The target is a DUF1918 domain-containing protein from Kocuria, with the sequence: MTAPSPTTAPARWILGLSRVAPGDRIEVWEHRKLRCTGTVSQVAPHLGVLWLLEDRTGIPRLATLRDHRLRRCPLRPAA

The starting antibody Fv, with heavy (H:) and light (L:) chains each numbered sequentially, is: VH: QVQLQQSGPDVVRPGVSVKISCKGSGYTFKFMIMHWVKQSHAKSLEWIGVIAVLIDKIKYNQKFKGKAAITVDKSSSTAYLELARLTSEDSAIYYCASDTPFSSREYWGQGTSVTVSS VL: DIVLTQSPATLSVTPGDSVSLSCRASQTVYENLHWYQQKSHESPRLLIKYASTLMSGIPSRFSGSGSGTDFTLSINSVETEDFGMYFCQQTSGSTITFGAGTKLELK

Computed backbone of the complex, before any changes:
Amino acid sequence: MTAPSPTTAPARWILGLSRVAPGDRIEVWEHRKLRCTGTVSQVAPHLGVLWLLEDRTGIPRLATLRDHRLRRCPLRPAA
Amino acid sequence: QVQLQQSGPDVVRPGVSVKISCKGSGYTFKFMIMHWVKQSHAKSLEWIGVIAVLIDKIKYNQKFKGKAAITVDKSSSTAYLELARLTSEDSAIYYCASDTPFSSREYWGQGTSVTVSS
Amino acid sequence: DIVLTQSPATLSVTPGDSVSLSCRASQTVYENLHWYQQKSHESPRLLIKYASTLMSGIPSRFSGSGSGTDFTLSINSVETEDFGMYFCQQTSGSTITFGAGTKLELK
């Protein structure tokens, strides 16, 4: 039996944008398909939208909670 | 290089409407999330509403529903704020403000003074 | 609406003093709290976003701290160019709101 650690929470689906900030790493899912991953550049929590920059291309993408499912990228423990 | 240029001051009679423009110059107007903000004399700033230009998604402060209407003309890179049925309570400086996804900078227009007098 | 209460309303200081400005939210805004400076006859200028992130071009004597409901803007060694109004803003709620401001003025 191991004690829970506050840093071992699994990757979480994003249900509201109030805890999302520029620099956060997220996955954009459409249905059951991962569409892209990137870094948040701009957030409008009151609109339910954000801009991210796609990892490999830097292409700006608009994501919404209405049209997409958003998930934080998993954190990896240091070795 | 991003600039937000607002229309000049307006002095108007009570009961009429006014339309304030905010012209963006720069490459990324369609990527802007554009806000409108009211500043009354000696008072804090009040948020009027916002538009995500790319998808024409608008949200208003409930206080300004029925008073304010936000529109954009993408072909001229211009956002508009229309204020209806003006009273002396609407006398203020009105600002547009925006970010772009390519920059961490926030851009503000120079402000538009609206004076409602009889 | 989330109410932001700024204190003090006025802060009279001598250049070289270090000061702290307070902003308290009526409910948690997490880290969605931003600080603006407004000098006479100018548009607001964003100093700090997300509680503690200093904007490019803003002097390092400005810093921000806090989360949840209690936030502080600190100015280490005030300069004459720093006099003016300071507003906090929250973007967490369904309506964006601002505090009433703190006036920083020469003593």
């Amino acid at each position: 039996m191991t004690a829970p650690s506050p840093t071992t929470a699994p990757a979480r689906w994003i249900l509201g944008l109030s805890r999302v900030a520029p620099g956060d790493r997220i996955e954009v899912w459409e249905h059951r398909k991962l569409r892209c991953t990137g870094t948040v550049s701009q957030v409008a929590p009151h609109l339910g939208v954000l801009w991210l920059l796609e990892d490999r291309t830097g292409i700006p993408r608009l994501a919404t909670l209405r049209d997409h499912r958003l998930r934080r990228c998993p954190l990896r423990p240091a070795a | 290089q991003v600039q937000l240029q607002q229309s000049g001051p307006d002095v108007v009679r009570p009961g009429v409407s006014v339309k304030i423009s905010c012209k963006g110059s720069g490459y990324t107007f369609k990527f802007m999330i554009m806000h409108w903000v009211k500043q009354s004399h000696a008072k804090s700033l009040e948020w009027i509403g916002v538009i995500a230009v790319l998808i024409d998604k608008i949200k208003y402060n409930q206080k300004f529903k029925g008073k304010a209407a936000i529109t954009v003309d993408k072909s001229s890179s211009t956002a508009y704020l229309e204020l209806a049925r003006l009273t002396s309570e609407d006398s203020a400086i009105y600002y547009c403000a925006s970010d772009t996804p390519f920059s961490s900078r926030e851009y503000w227009g120079q402000g538009t003074s609206v004076t409602v007098s009889s | 609406d989330i109410v932001l209460t700024q204190s003090p309303a006025t802060l009279s200081v001598t250049p070289g003093d270090s000061v702290s400005l307070s902003c308290r939210a009526s409910q948690t805004v997490y880290e969605n709290l931003h600080w603006y400076q407004q000098k006479s006859h100018e548009s607001p200028r964003l100093l700090i976003k997300y509680a503690s992130t200093l904007m490019s071009g803003i002097p390092s004597r400005f810093s921000g701290s806090g989360s949840g409901t209690d936030f502080t803007l600190s100015i280490n060694s005030v300069e004459t160019e720093d006099f003016g109004m300071y507003f906090c803003q929250q973007t967490s709620g369904s309506t964006i709101t601002f505090g009433a401001g703190t006036k920083l003025e020469l003593k």

All structures here are modelled, so every effect on binding is a prediction rather than a measurement.

The first candidate combines H:Phe31 to Gly with L:Tyr30 to Lys and is predicted to impair binding. In the parent sequence, H:Phe31 in CDR-H1 rests against target Trp51 and Pro60, while L:Tyr30 in CDR-L1 lies against target Ser18 and Arg19. The candidate cannot be placed reliably. Losing the phenyl ring plausibly uncovers a nonpolar patch, although either edit could be responsible.

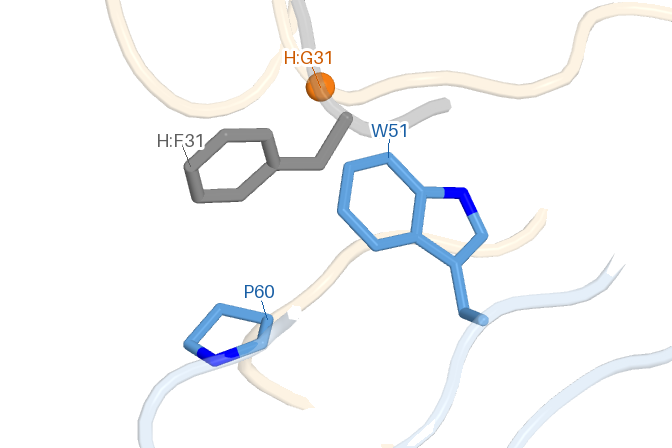
H:Phe31 to Gly, overlaid on the parent pose, with the old side chain gray, the new residue orange and target Trp51 and Pro60 blue. Only one of the repeated predictions is pictured each time, with dashes for its possible hydrogen bonds; only those that persist from model to model count as bonds in the text.

H:Ile33 to Leu together with H:Pro101 to Gly is strongly disfavored by the calculation. H:Ile33 in CDR-H1 touches target Gln42 and Trp51. H:Pro101 in CDR-H3 meets target Trp51 and Pro60, and its backbone hydrogen-bonds to target Ser41. No dependable pose emerges, but glycine may loosen the loop, and leucine's different branching may fit the target strands less well.

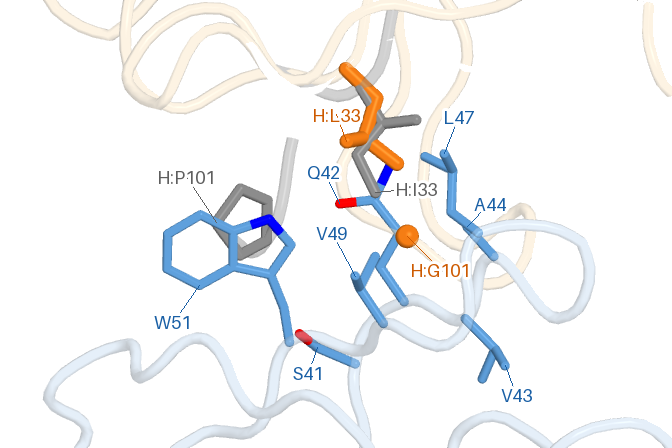
H:Ile33 to Leu and H:Pro101 to Gly, overlaid on the parent pose near target Ser41, Gln42 and Trp51.

Changing H:Lys57 to Tyr is predicted to impair binding. This CDR-H2 lysine lies against target Leu47 and hydrogen-bonds to its backbone. The candidate's placement is uncertain, but keeping that bond may matter more than relieving repulsion from nearby target Arg66.

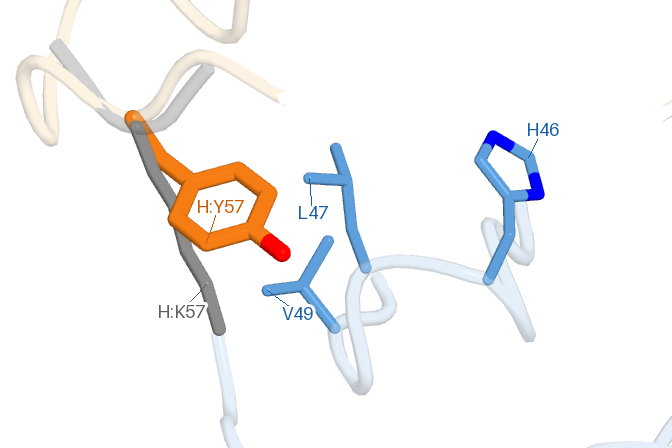
H:Lys57 to Tyr, overlaid on the parent pose near target His46, Leu47 and Val49.

L:Tyr30 to Gln leaves predicted binding essentially unchanged. Glutamine keeps the contact with target Arg19 but not Ser18. Elsewhere, backbone hydrogen bonds form from H:Asp99 to target Gln42 and from L:Gly93 to target His46, while L:Ser92 loses its bond to target Ser18. Gains and losses appear to balance, and the parent sequence stands.

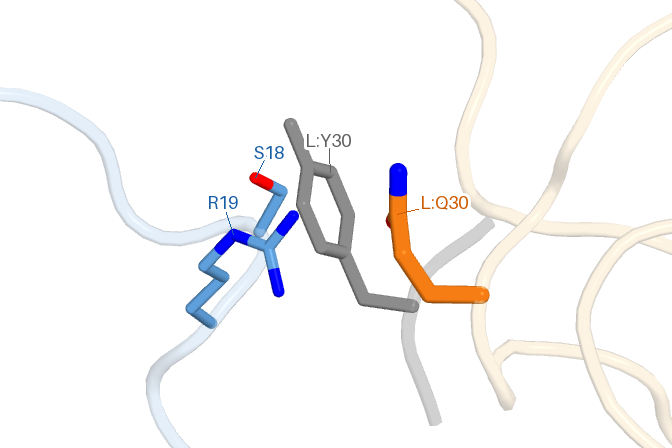
L:Tyr30 to Gln beside target Ser18 and Arg19.

Pairing H:Phe31 to Tyr with H:Phe102 to Leu is predicted to improve binding. Tyrosine preserves the packing against target Trp51 and Pro60 and the backbone hydrogen bond to that tryptophan. In CDR-H3, leucine reaches target Leu53 as well as Pro60, and the H:Asp99 backbone gains a bond to target Gln42. Broader nonpolar coverage may help, though neither edit is isolated. Both enter the parent sequence.

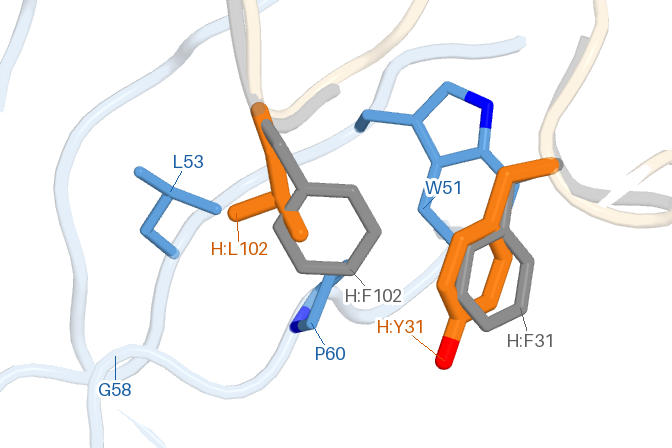
H:Phe31 to Tyr and H:Phe102 to Leu with target Trp51, Leu53 and Pro60.

A candidate carrying H:Thr100 to Gln and L:Tyr50 to Trp is heavily disfavored by the calculation. H:Thr100 in CDR-H3 only grazes target Gln42, whereas L:Tyr50 in CDR-L2 covers the target loop at Ala21 and Pro22. Both replacements are larger and could crowd the interface, but there is no trustworthy pose to confirm this.

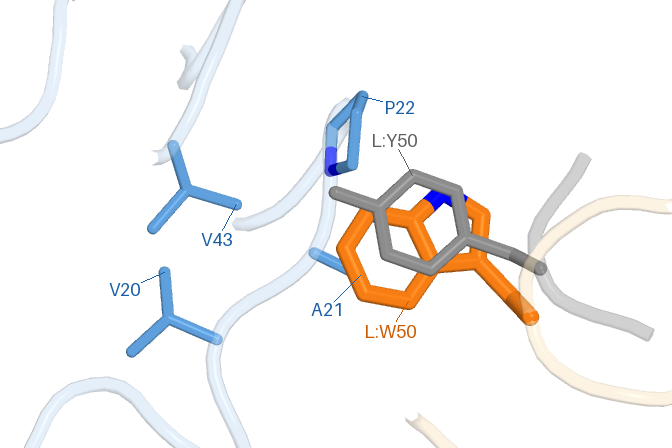
L:Tyr50 to Trp near target Ala21 and Pro22.

Together, H:Tyr31 to Arg, H:Leu54 to Tyr and H:Pro101 to Ile are predicted to impair binding severely. All three parent residues touch target Trp51, and H:Leu54 in CDR-H2 also meets target Leu62. The new arrangement is unresolved; added charge and bulk probably disturb the nonpolar enclosure of the tryptophan.

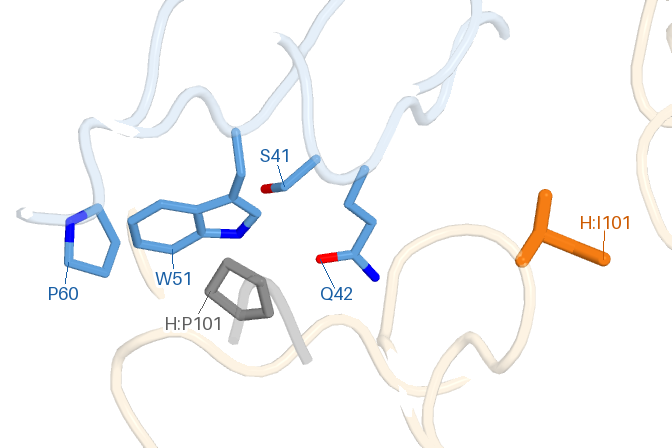
H:Pro101 to Ile, overlaid on the parent pose near target Ser41, Trp51 and Pro60.

The single edit H:Asp99 to Ser is favored by the calculation and is carried forward. At this CDR-H3 position, aspartate leans on target Gln42 and bonds to it through the binder's backbone, whereas serine bonds through its own hydroxyl. A small, neutral group seems to suit the glutamine better, perhaps because it costs less to remove from water than a carboxylate.

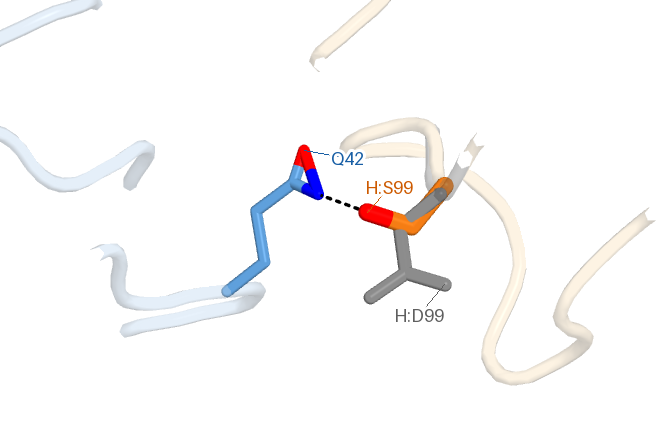
H:Asp99 to Ser beside target Gln42.

With L:Tyr30 to Gln and L:Ser94 to Gln, predicted binding stays about level, and neither edit is kept. L:Gln30 again retains target Arg19 and releases Ser18. Position L:94 in CDR-L3 only brushes target His46 with either side chain, which suggests that it contributes little.

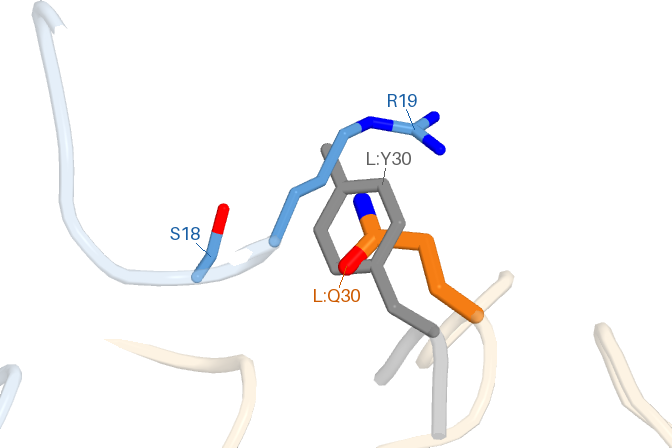
L:Tyr30 to Gln with target Ser18 and Arg19.

The combination of H:Thr28 to Ala, H:Leu102 to Phe and L:Ser92 to Ala is predicted to improve binding and becomes the parent sequence. Local contacts do not explain why: before and after, H:28 has no stable partner, H:102 touches target Pro60, and L:92 scarcely reaches target Ser18. The interface may instead settle differently, since H:Ile33 gains target Ala44, H:Lys59 shifts from target Leu47 to His46, and the L:Gly93 backbone bonds to that histidine.

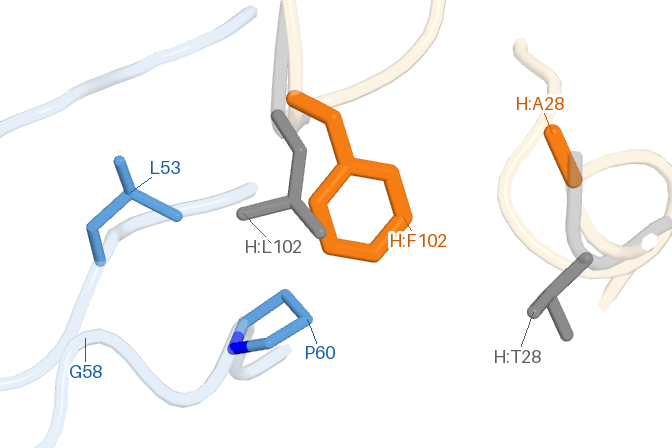
H:Leu102 to Phe and H:Thr28 to Ala, shown with target Leu53, Gly58 and Pro60.

Introducing H:Ile33 to Trp, L:Thr91 to Asn and L:Ala92 to His is sharply disfavored by the calculation. Where isoleucine touches target Ala44 and Trp51, tryptophan also reaches Gln42, Val43, Val49, Leu50 and Leu62. In CDR-L3, L:Asn91 remains marginal, L:His92 settles against target Ser18, and L:Gly93 loses its bond to target His46. The wider contact may reflect crowding rather than a better fit.

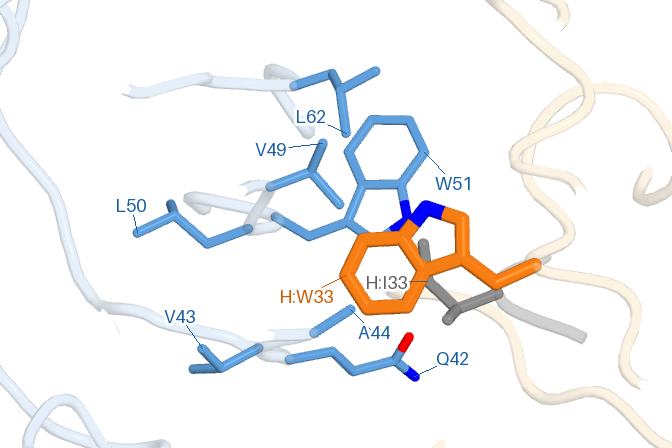
H:Ile33 to Trp among target Gln42, Ala44, Val49, Trp51 and Leu62.

On its own, H:Pro101 to Glu is predicted to impair binding greatly. The backbone bond to target Ser41 and the contact with Trp51 survive, but the contact with target Pro60 disappears. Glutamate probably brings charge into a nonpolar patch while removing proline's restraint on the loop, a loss shared by the earlier glycine and isoleucine candidates.

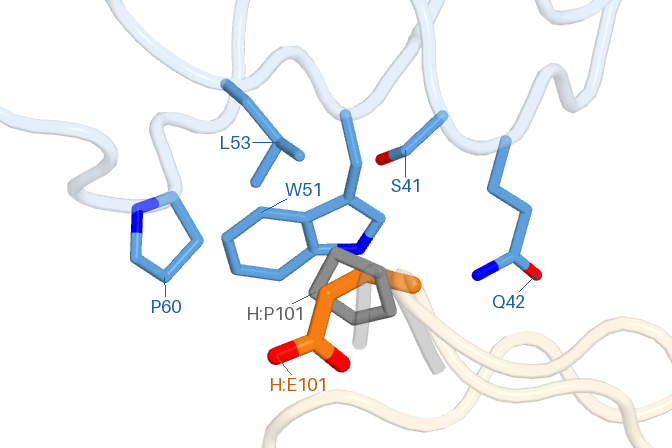
H:Pro101 to Glu near target Ser41, Trp51 and Pro60.

The candidate with H:Tyr31 to Arg, H:Ile55 to Asn and L:Gly93 to Asn is strongly disfavored by the calculation. In the parent sequence, H:Tyr31 covers target Trp51 and Pro60, H:Ile55 in CDR-H2 meets target Leu62, and L:Gly93 bonds to target His46. Without a reliable pose, poorer nonpolar packing and an altered CDR-L3 backbone are only possible causes.

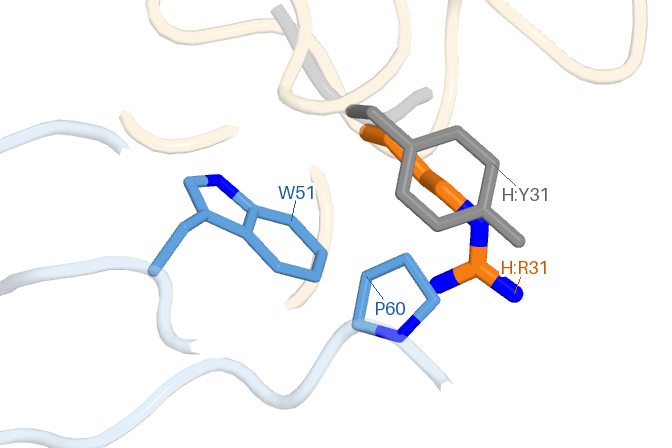
H:Tyr31 to Arg beside target Trp51 and Pro60.

H:Val50 to Met with L:Ala92 to Leu makes no appreciable difference to predicted binding, so the parent sequence is retained. In CDR-H2, methionine extends valine's contact with target Leu47 to Ala44 and His46, but H:Lys59 loses that histidine, and L:Leu92 stays peripheral. One contact may simply replace another.

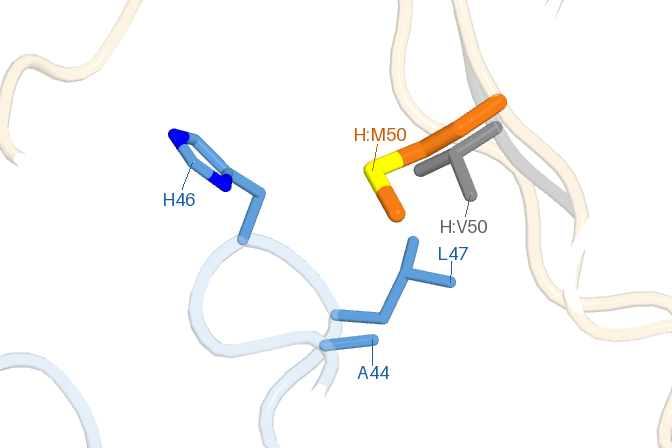
H:Val50 to Met near target Ala44, His46 and Leu47.

Combining H:Tyr31 to Phe, H:Ile33 to Lys and L:Tyr30 to Phe is predicted to impair binding severely. The complex cannot be modelled with confidence. Both phenylalanines keep the rings that face target Trp51 and Pro60 (H:31) or Arg19 (L:30). Lysine, which would put a charge against target Ala44 and Trp51, is therefore the likeliest cause, though it is not tested alone.

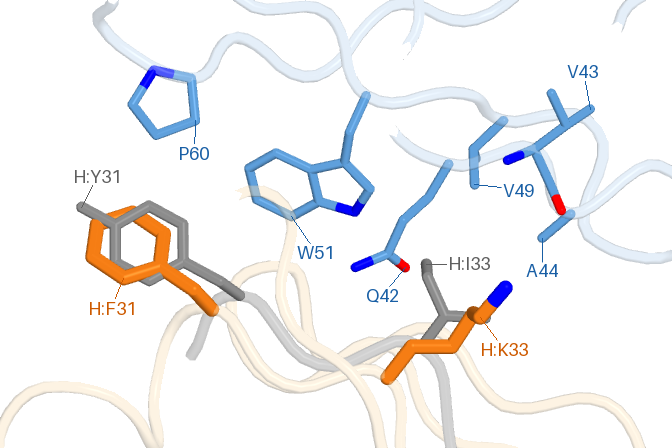
H:Ile33 to Lys and H:Tyr31 to Phe near target Ala44, Trp51 and Pro60.

The best design overall carries H:Thr28 to Ala, H:Phe31 to Tyr, H:Asp99 to Ser and L:Ser92 to Ala, with H:Phe102 restored. Its interface is modelled with confidence, and the calculation strongly favors it over the start. Its sequence is: VH: QVQLQQSGPDVVRPGVSVKISCKGSGYAFKYMIMHWVKQSHAKSLEWIGVIAVLIDKIKYNQKFKGKAAITVDKSSSTAYLELARLTSEDSAIYYCASSTPFSSREYWGQGTSVTVSS VL: DIVLTQSPATLSVTPGDSVSLSCRASQTVYENLHWYQQKSHESPRLLIKYASTLMSGIPSRFSGSGSGTDFTLSINSVETEDFGMYFCQQTAGSTITFGAGTKLELK

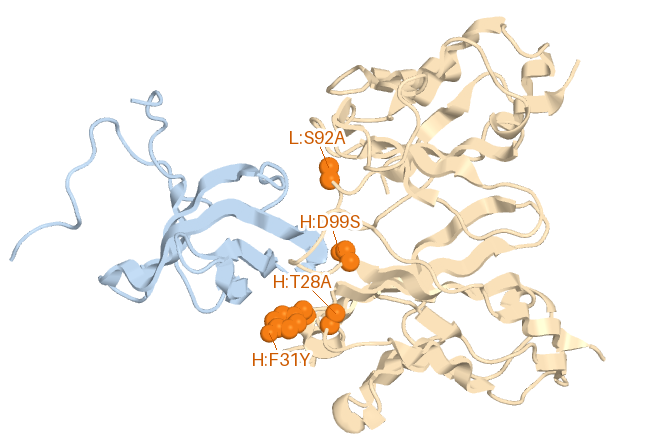
The final complex, with the target pale blue, the binder pale orange and side chains that differ from the start as orange spheres.

The predictions favor a binder that surrounds target Trp51, Pro60 and Leu62 with uncharged, closely fitting side chains: an aromatic ring at H:31, isoleucine at H:33, aliphatic residues at H:54 and H:55, proline at H:101, and phenylalanine or leucine at H:102. Of these, only the proline is supported by an isolated edit. Around this core, they favor hydrogen bonds from H:Ser99 to target Gln42 and from H:Lys57 to the backbone of target Leu47. The best model also keeps L:Gly93 at target His46 and L:Tyr50 over target Ala21 and Pro22, while L:30, L:94 and H:50 tolerate some variation. The calculation argues against charge beside target Trp51, replacement of H:Pro101 and, less certainly, extra bulk at H:33 or L:50.